Scientist: The target is a Roadblock/LC7 domain-containing protein from Actinomadura, possibly one domain of it: MTEHDTVELIHLADDLGNGVVLRITGQDARSLEGTIEVASYFVSGSINTRVDREDLAAWEKVLDSLAQDDGGAAWREDQRATEIHLDLDDDRVHVAVVDRHSFLVTVELTIEVAEDWLEDHRERLTATRALLPE

The starting design is an 84-residue minibinder: PTLVEVLVEANARLILAEYGARNYQQGMRILRRKLFGIIFAVRGYLRSQGVSDEETERIEAALKEELEEFLKKTRRRVKELRAQ

Predicted complex (target, then binder):
Amino acid sequence: MTEHDTVELIHLADDLGNGVVLRITGQDARSLEGTIEVASYFVSGSINTRVDREDLAAWEKVLDSLAQDDGGAAWREDQRATEIHLDLDDDRVHVAVVDRHSFLVTVELTIEVAEDWLEDHRERLTATRALLPE
Amino acid sequence: PTLVEVLVEANARLILAEYGARNYQQGMRILRRKLFGIIFAVRGYLRSQGVSDEETERIEAALKEELEEFLKKTRRRVKELRAQ
Repeated sequence: MTEHDTVELIHLADDLGNGVVLRITGQDARSLEGTIEVASYFVSGSINTRVDREDLAAWEKVLDSLAQDDGGAAWREDQRATEIHLDLDDDRVHVAVVDRHSFLVTVELTIEVAEDWLEDHRERLTATRALLPE
Repeated sequence: PTLVEVLVEANARLILAEYGARNYQQGMRILRRKLFGIIFAVRGYLRSQGVSDEETERIEAALKEELEEFLKKTRRRVKELRAQ
């Protein structure tokens, strides 16, 4: 799967240098390997993560929630995986990337999102689901 | 006002005082985390009192629903106060 590095389940970025990207880098029979990369003009970093079908279903629920109304939604809250918390207010998304297990670090930033960001992320979800066997 | 209304107002004003209008979303995330942490403690208490697993799950679901509504009311009040 050497072409796998072009699939991004999550790509939140603005033109000010702020971003949160979940990039798929590999897979095994039951799950996808990836990285969550965070950046601002001041700080950047990454952490490895794995994403399975239940995680993708949970991400779909997050997107559905934010499409319905502005507000908060959490992905993989209180699980052993890196969590992503989103709070949408018009075109501003407050993002918290939470690592409770490796380095006990939380990174929070606000990203200005494009008008079609939810539709874009649904397309990314479809592309990501296509990588997992049946 | 009801007790719930007083708590919504107090938390909304505290969030604005601590985080400001620009960063209130961070305050909302922290409030949510603290309130949902209480659900774990409630589970432990109910089990210590001999409440069945089935009844414990029902109580937790009801409590979670009430906390979600409280958070929604608090967020709405923050946005109202921010606009003044």

Where does it sit?

Colleague: Its second and third helices lie against target strands bearing H85, H94, A96, V98 and T106. Around these are the target's acidic E77, D78, D87, D89 and E108, and its basic R92 and R100. All structures and binding outcomes here are predictions, with no measurements behind them.

Scientist: Call the best design so far the template. The first trial swaps R29, which sits on helix 2, touches target H85 and A96, and forms a salt bridge with E108. Claim: R29F is a better binder. Agree or disagree?

Colleague: Agree; it is predicted to bind far better, and becomes the template. F29 rests against target H85, H94, A96, V98, T106 and E108. Covering this partly nonpolar patch with a ring probably outweighs losing the salt bridge.

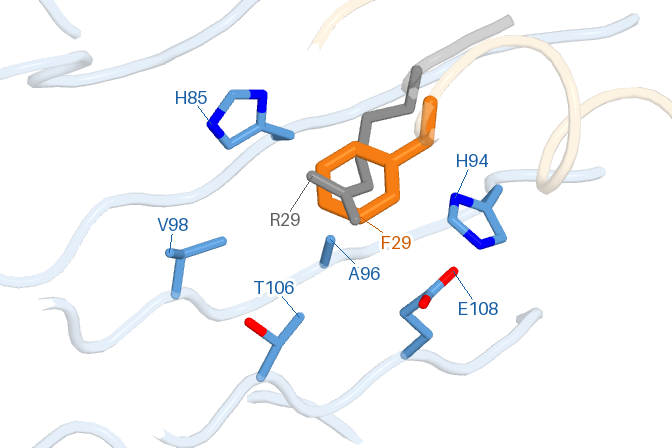
R29F beside target H85, H94, A96, V98, T106 and E108, with the old side chain gray, the new one orange and target residues blue. Dashes in these pictures mark polar contacts in a single prediction; some don't hold up in repeat predictions, and the text doesn't count them.

Scientist: Does F29Y, adding a hydroxyl to the ring on that patch, tend to improve or spoil binding?

Colleague: It seems to do neither in the predictions, so F29 stays. Tyrosine loses target V98 and T106 but keeps the other contacts, suggesting the ring is what matters most.

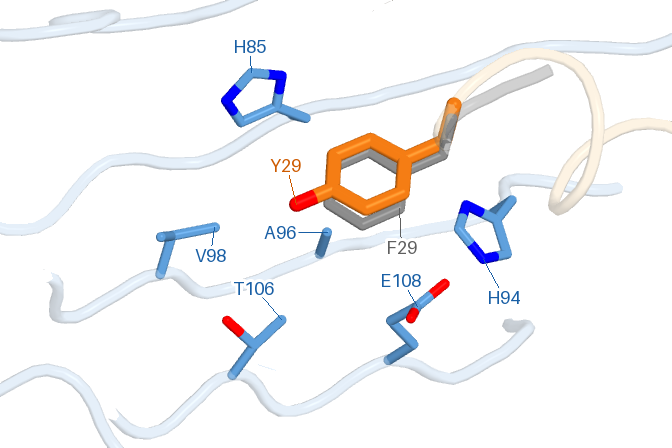
F29Y beside target H85, H94, A96, V98, T106 and E108.

Scientist: On the same helix, R32 forms a salt bridge with target E77. Is R32M an improvement?

Colleague: No, a large predicted regression. The variant cannot be placed reliably, so its contacts offer no explanation, though losing a positive charge beside an acid is a plausible cause.

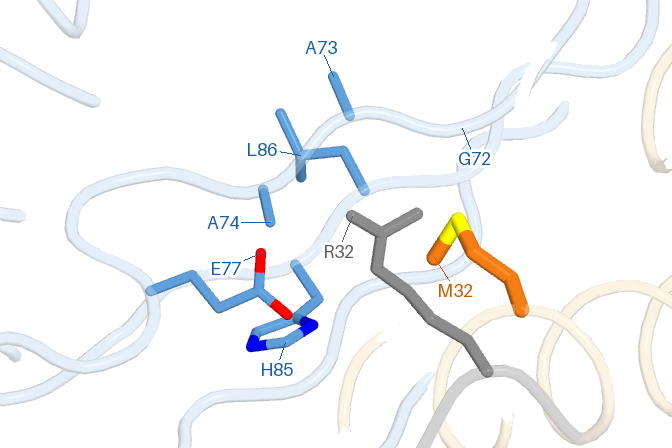
R32M near target G72, A74, E77 and H85.

Scientist: Q25N/R32H changes that arginine along with Q25, which touches target H94 and hydrogen-bonds to D87 and the backbones of D87 and R92. Suppose I claim it binds better.

Colleague: I disagree; predicted binding is far worse. The shorter N25 keeps target D87 and H94 but loses both backbone bonds. H32 touches target H85 and hydrogen-bonds to E77, without a salt bridge. Either swap could be responsible.

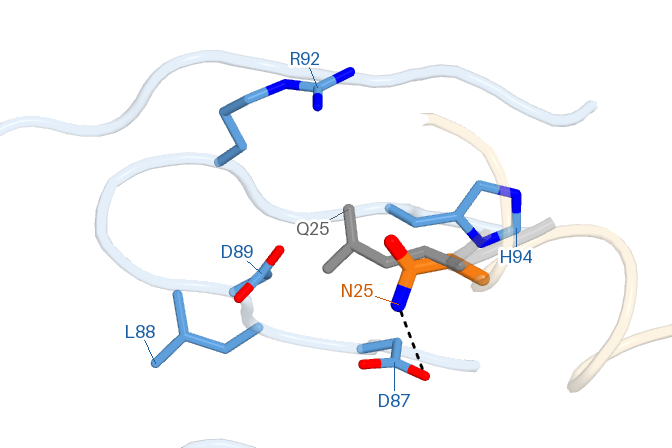
Q25N near target D87, R92 and H94.

Scientist: Does R32D, putting an acid in place of target E77's partner, help or hurt?

Colleague: It is predicted to hurt badly. D32 sits close to target E77, so repulsion probably replaces attraction.

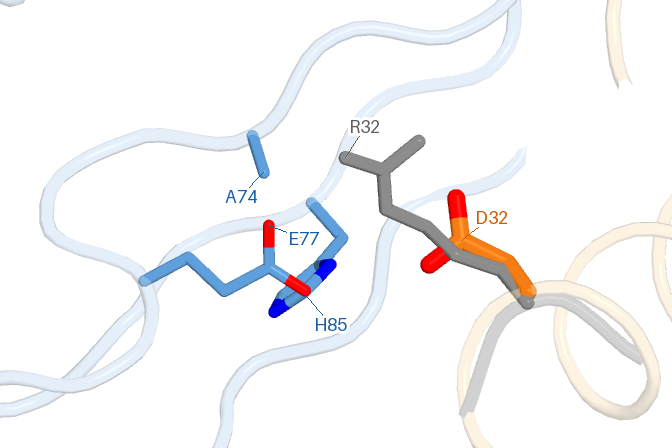
R32D near target A74, E77 and H85.

Scientist: V4, on helix 1, has no lasting target contact. R33, on helix 2, hydrogen-bonds to target T106 but lies near the positive R100. Does V4E/R33E improve binding?

Colleague: No; predicted binding is neither better nor worse, and the template stays. E4 makes no lasting contact either. E33 pairs with target R100 but approaches E77 and E83, so gains and costs may cancel.

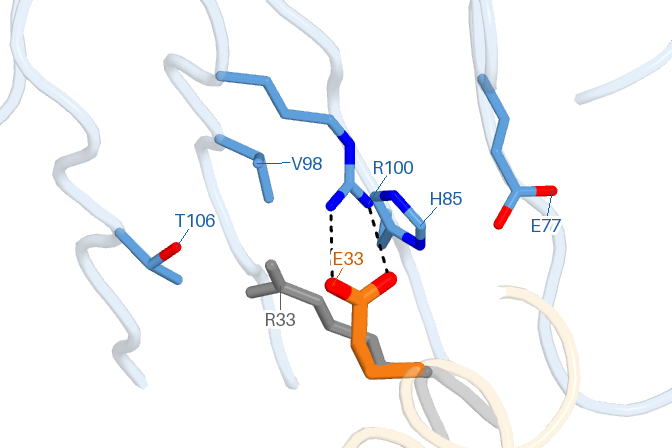
R33E near target E77, R100 and T106.

Scientist: A62, on helix 3, is off the interface. Would you agree that A62E binds better?

Colleague: No, it is predicted to be about equal and is not kept. E62 also stays off the target, which likely explains it.

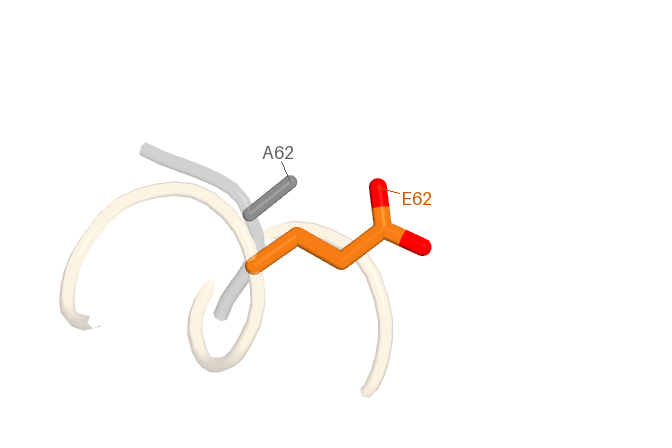
A62E, with no target residue close enough to draw.

Scientist: Neither I30 on helix 2 nor L67 on helix 3 touches the target consistently. Does I30R/L67R improve or spoil binding?

Colleague: It improves predicted binding, and both swaps enter the template. R30 forms a salt bridge with target E108, and R67 with target E77, while binder R32 trades E77 for the backbone of target G72. Reaching these acids probably helps, but this trial cannot divide the credit.

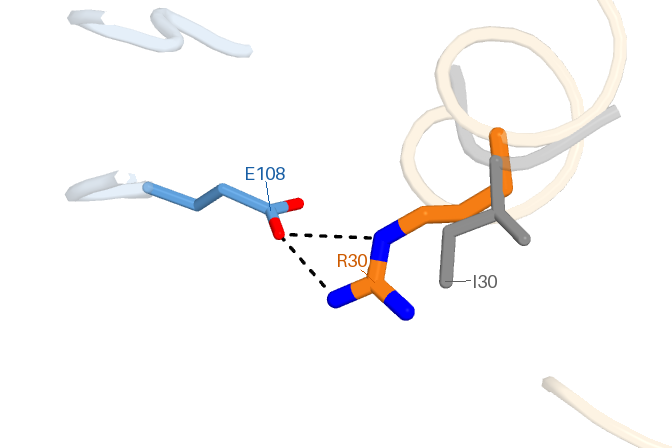
I30R beside target E108.

Scientist: Y24, on helix 2, touches and hydrogen-bonds to target D89. R75, on helix 3, lies against target G71 and pairs with D87. Is Y24F/R75P an improvement?

Colleague: No, a large computed regression. Neither new residue holds a target contact, the binder shifts, and its Q25 loses the bond to target D87's backbone. Proline removes a charge and can disrupt a helix, making it a suspect, though both swaps act together here.

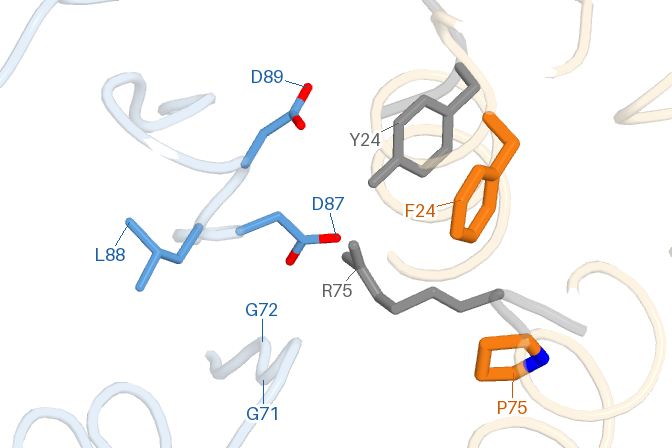
Y24F/R75P near target G71, D87, L88 and D89.

Scientist: The binder's loop residue R22 hydrogen-bonds through its backbone to target R92, despite their like charges. Claim: R22Y binds better.

Colleague: Disagree; the prediction is about equal, so R22 stays. Y22 keeps the bond and leans against target R92. A backbone bond needs no particular side chain, and the repulsion apparently costs little.

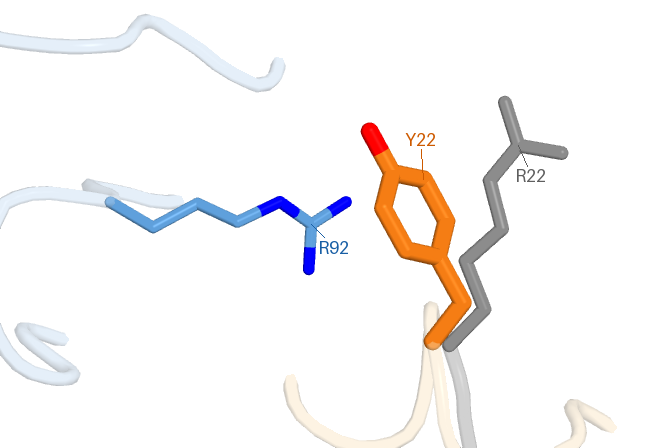
R22Y beside target R92.

Scientist: In this template, R32 touches target G72 and bonds to its backbone. Does R32P help or spoil binding?

Colleague: It is expected to spoil it severely. P32 has no stable target contact, and binder F36 and R43 lose target D78. Proline may also distort helix 2.

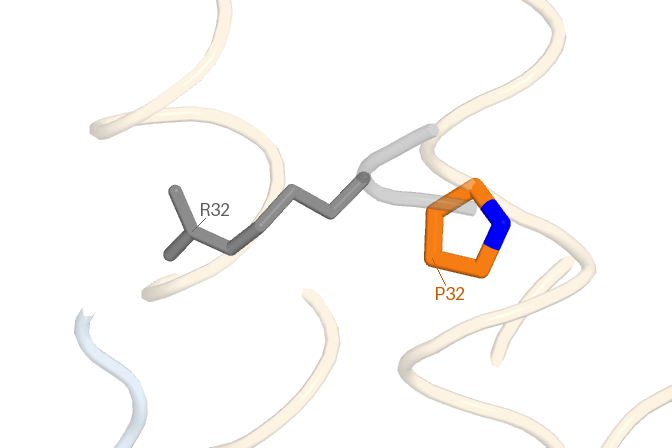
R32P, with the old binder laid onto the new pose and no target residue close enough to draw.

Scientist: R22M/R32M replaces the arginines that bond to target R92 and G72. Is that an improvement?

Colleague: No, predicted binding falls sharply. M22 only grazes target R92, and M32 meets target G72 without a hydrogen bond. The earlier R32M result points to position 32, though R22M may contribute.

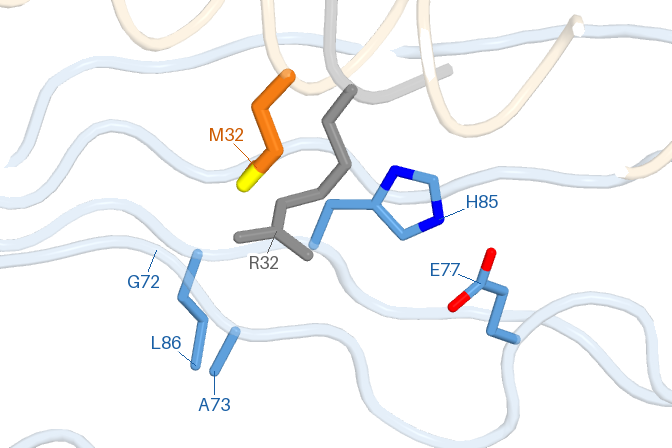
R32M near target G72, E77 and H85.

Scientist: Binder R33 still hydrogen-bonds to target T106. I claim R33E alone beats the template. Do you agree?

Colleague: I agree; it is predicted to bind better and is carried forward. E33 forms a salt bridge with target R100, despite the nearby E77. Binder R32 regains target E77, and binder F36 gains target R100. Charge matching probably helps. The neutral V4E/R33E result could reflect either V4E or the earlier template, which lacks R30 and R67.

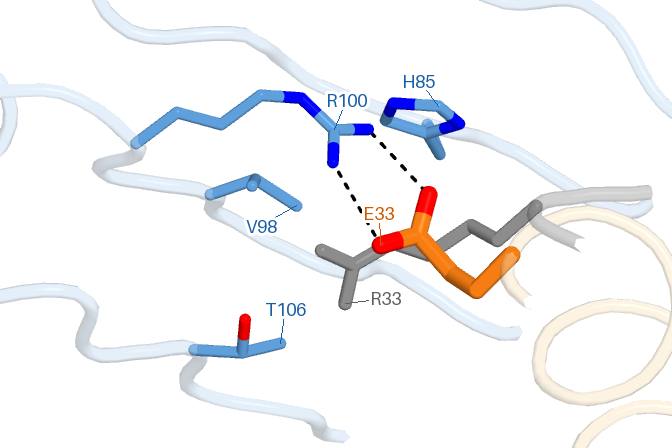
R33E near target H85, V98, R100 and T106.

Scientist: Binder F29 covers the strand patch, and F36, further along helix 2, lies against target E77, D78 and R100. Does F29T/F36K improve or spoil things?

Colleague: It greatly spoils predicted binding. T29 reaches only target H94. K36 pairs with target D78 and bonds to E77's backbone, but sits near the like-charged R100, and binder R32 loses its salt bridge. Uncovering the patch is a likely cost, though neither swap is isolated.

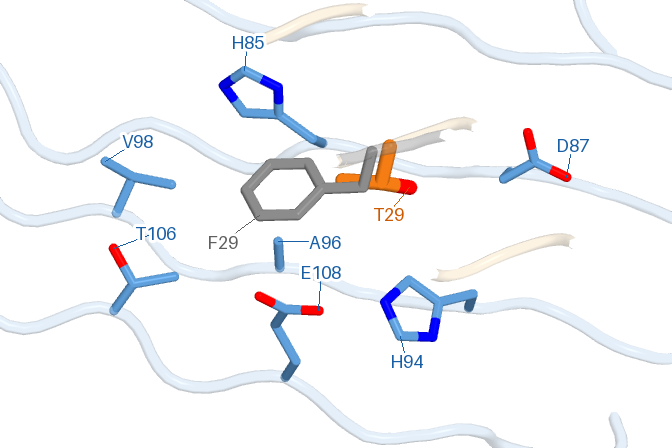
F29T near target H85, H94, A96, V98 and T106.

Scientist: Does Y24F alone, removing the hydroxyl from the ring that bonds to target D89, represent an improvement?

Colleague: No; modelled binding is neither better nor worse, and Y24 stays. F24 still touches target D89, so the hydrogen bond seems dispensable. That strengthens the case against R75P in the earlier pair.

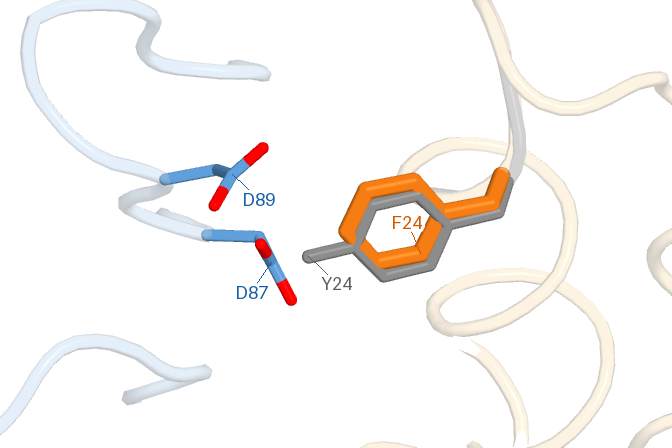
Y24F near target D87 and D89.

Scientist: Binder R30 has a salt bridge with target E108. Claim: R30S is a better binder.

Colleague: Disagree; it is computed to be about equal, so R30 stays. Serine loses the contact at no evident cost, which hints that L67R supplies more of the gain from I30R/L67R.

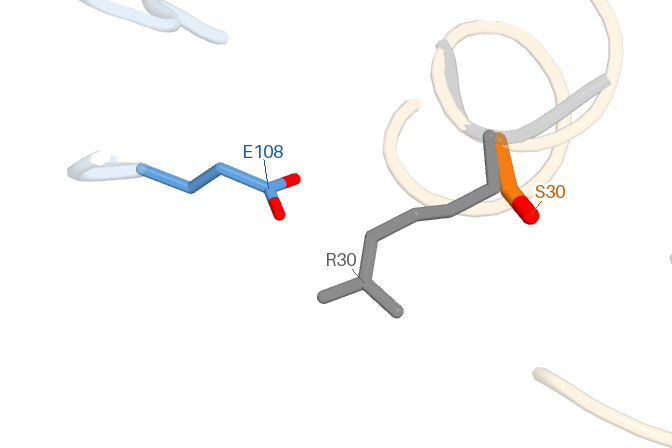
R30S beside target E108.

Scientist: M28, on helix 2, just brushes target D87. Does M28R tend to help or hurt?

Colleague: It hurts predicted binding, even though R28 forms a salt bridge with target D87. The contacts do not explain this; possibly it crowds an acid already engaged by binder Q25 and R75.

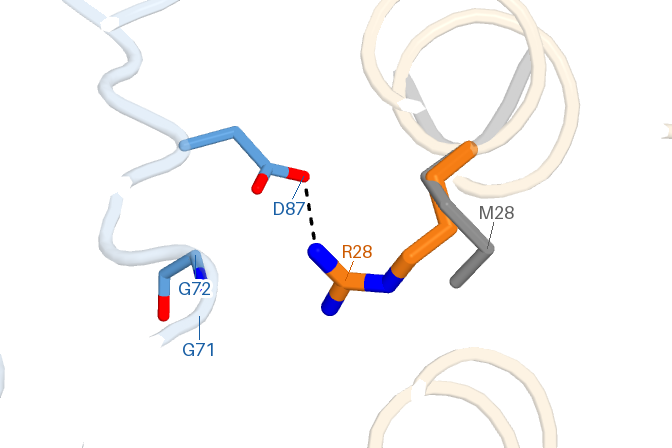
M28R near target G71, G72 and D87.

Scientist: Which design ranks best overall?

Colleague: The one carrying R29F/I30R/R33E/L67R, predicted to bind far better than the start, with a confidently modelled interface: PTLVEVLVEANARLILAEYGARNYQQGMFRLREKLFGIIFAVRGYLRSQGVSDEETERIEAALKEEREEFLKKTRRRVKELRAQ

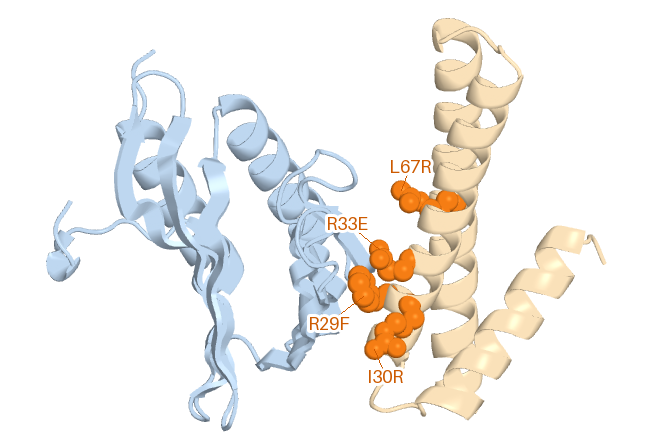
The final complex, with the target pale blue, the binder pale orange and the side chains that differ from the start as orange spheres.

Scientist: So what does this target want from a binder?

Colleague: The predictions favor an aromatic ring at binder position 29, over target H85, H94 and A96. They favor arginine at 32, probably for its reach, charge and hydrogen bonding together, since every variant replacing it fares far worse. They also favor matched charges around the patch: R67 toward target E77 and, in that setting, E33 toward target R100.

The best design also keeps Q25 bonded to the target backbone, F36 against the target's E77 and D78 loop, and R75 on target D87, though these are only changed in pairs. Binder R43 pairs with target D78, and binder K79 and R82 with target D89, all untested.

Binder positions 22, 24, 30 and 62 tolerate the single swaps tried. The predictions argue against prolines in the contacting helices, an acid at 32, arginine at 28 and probably a small residue at 29. An extra salt bridge does not by itself ensure better predicted binding.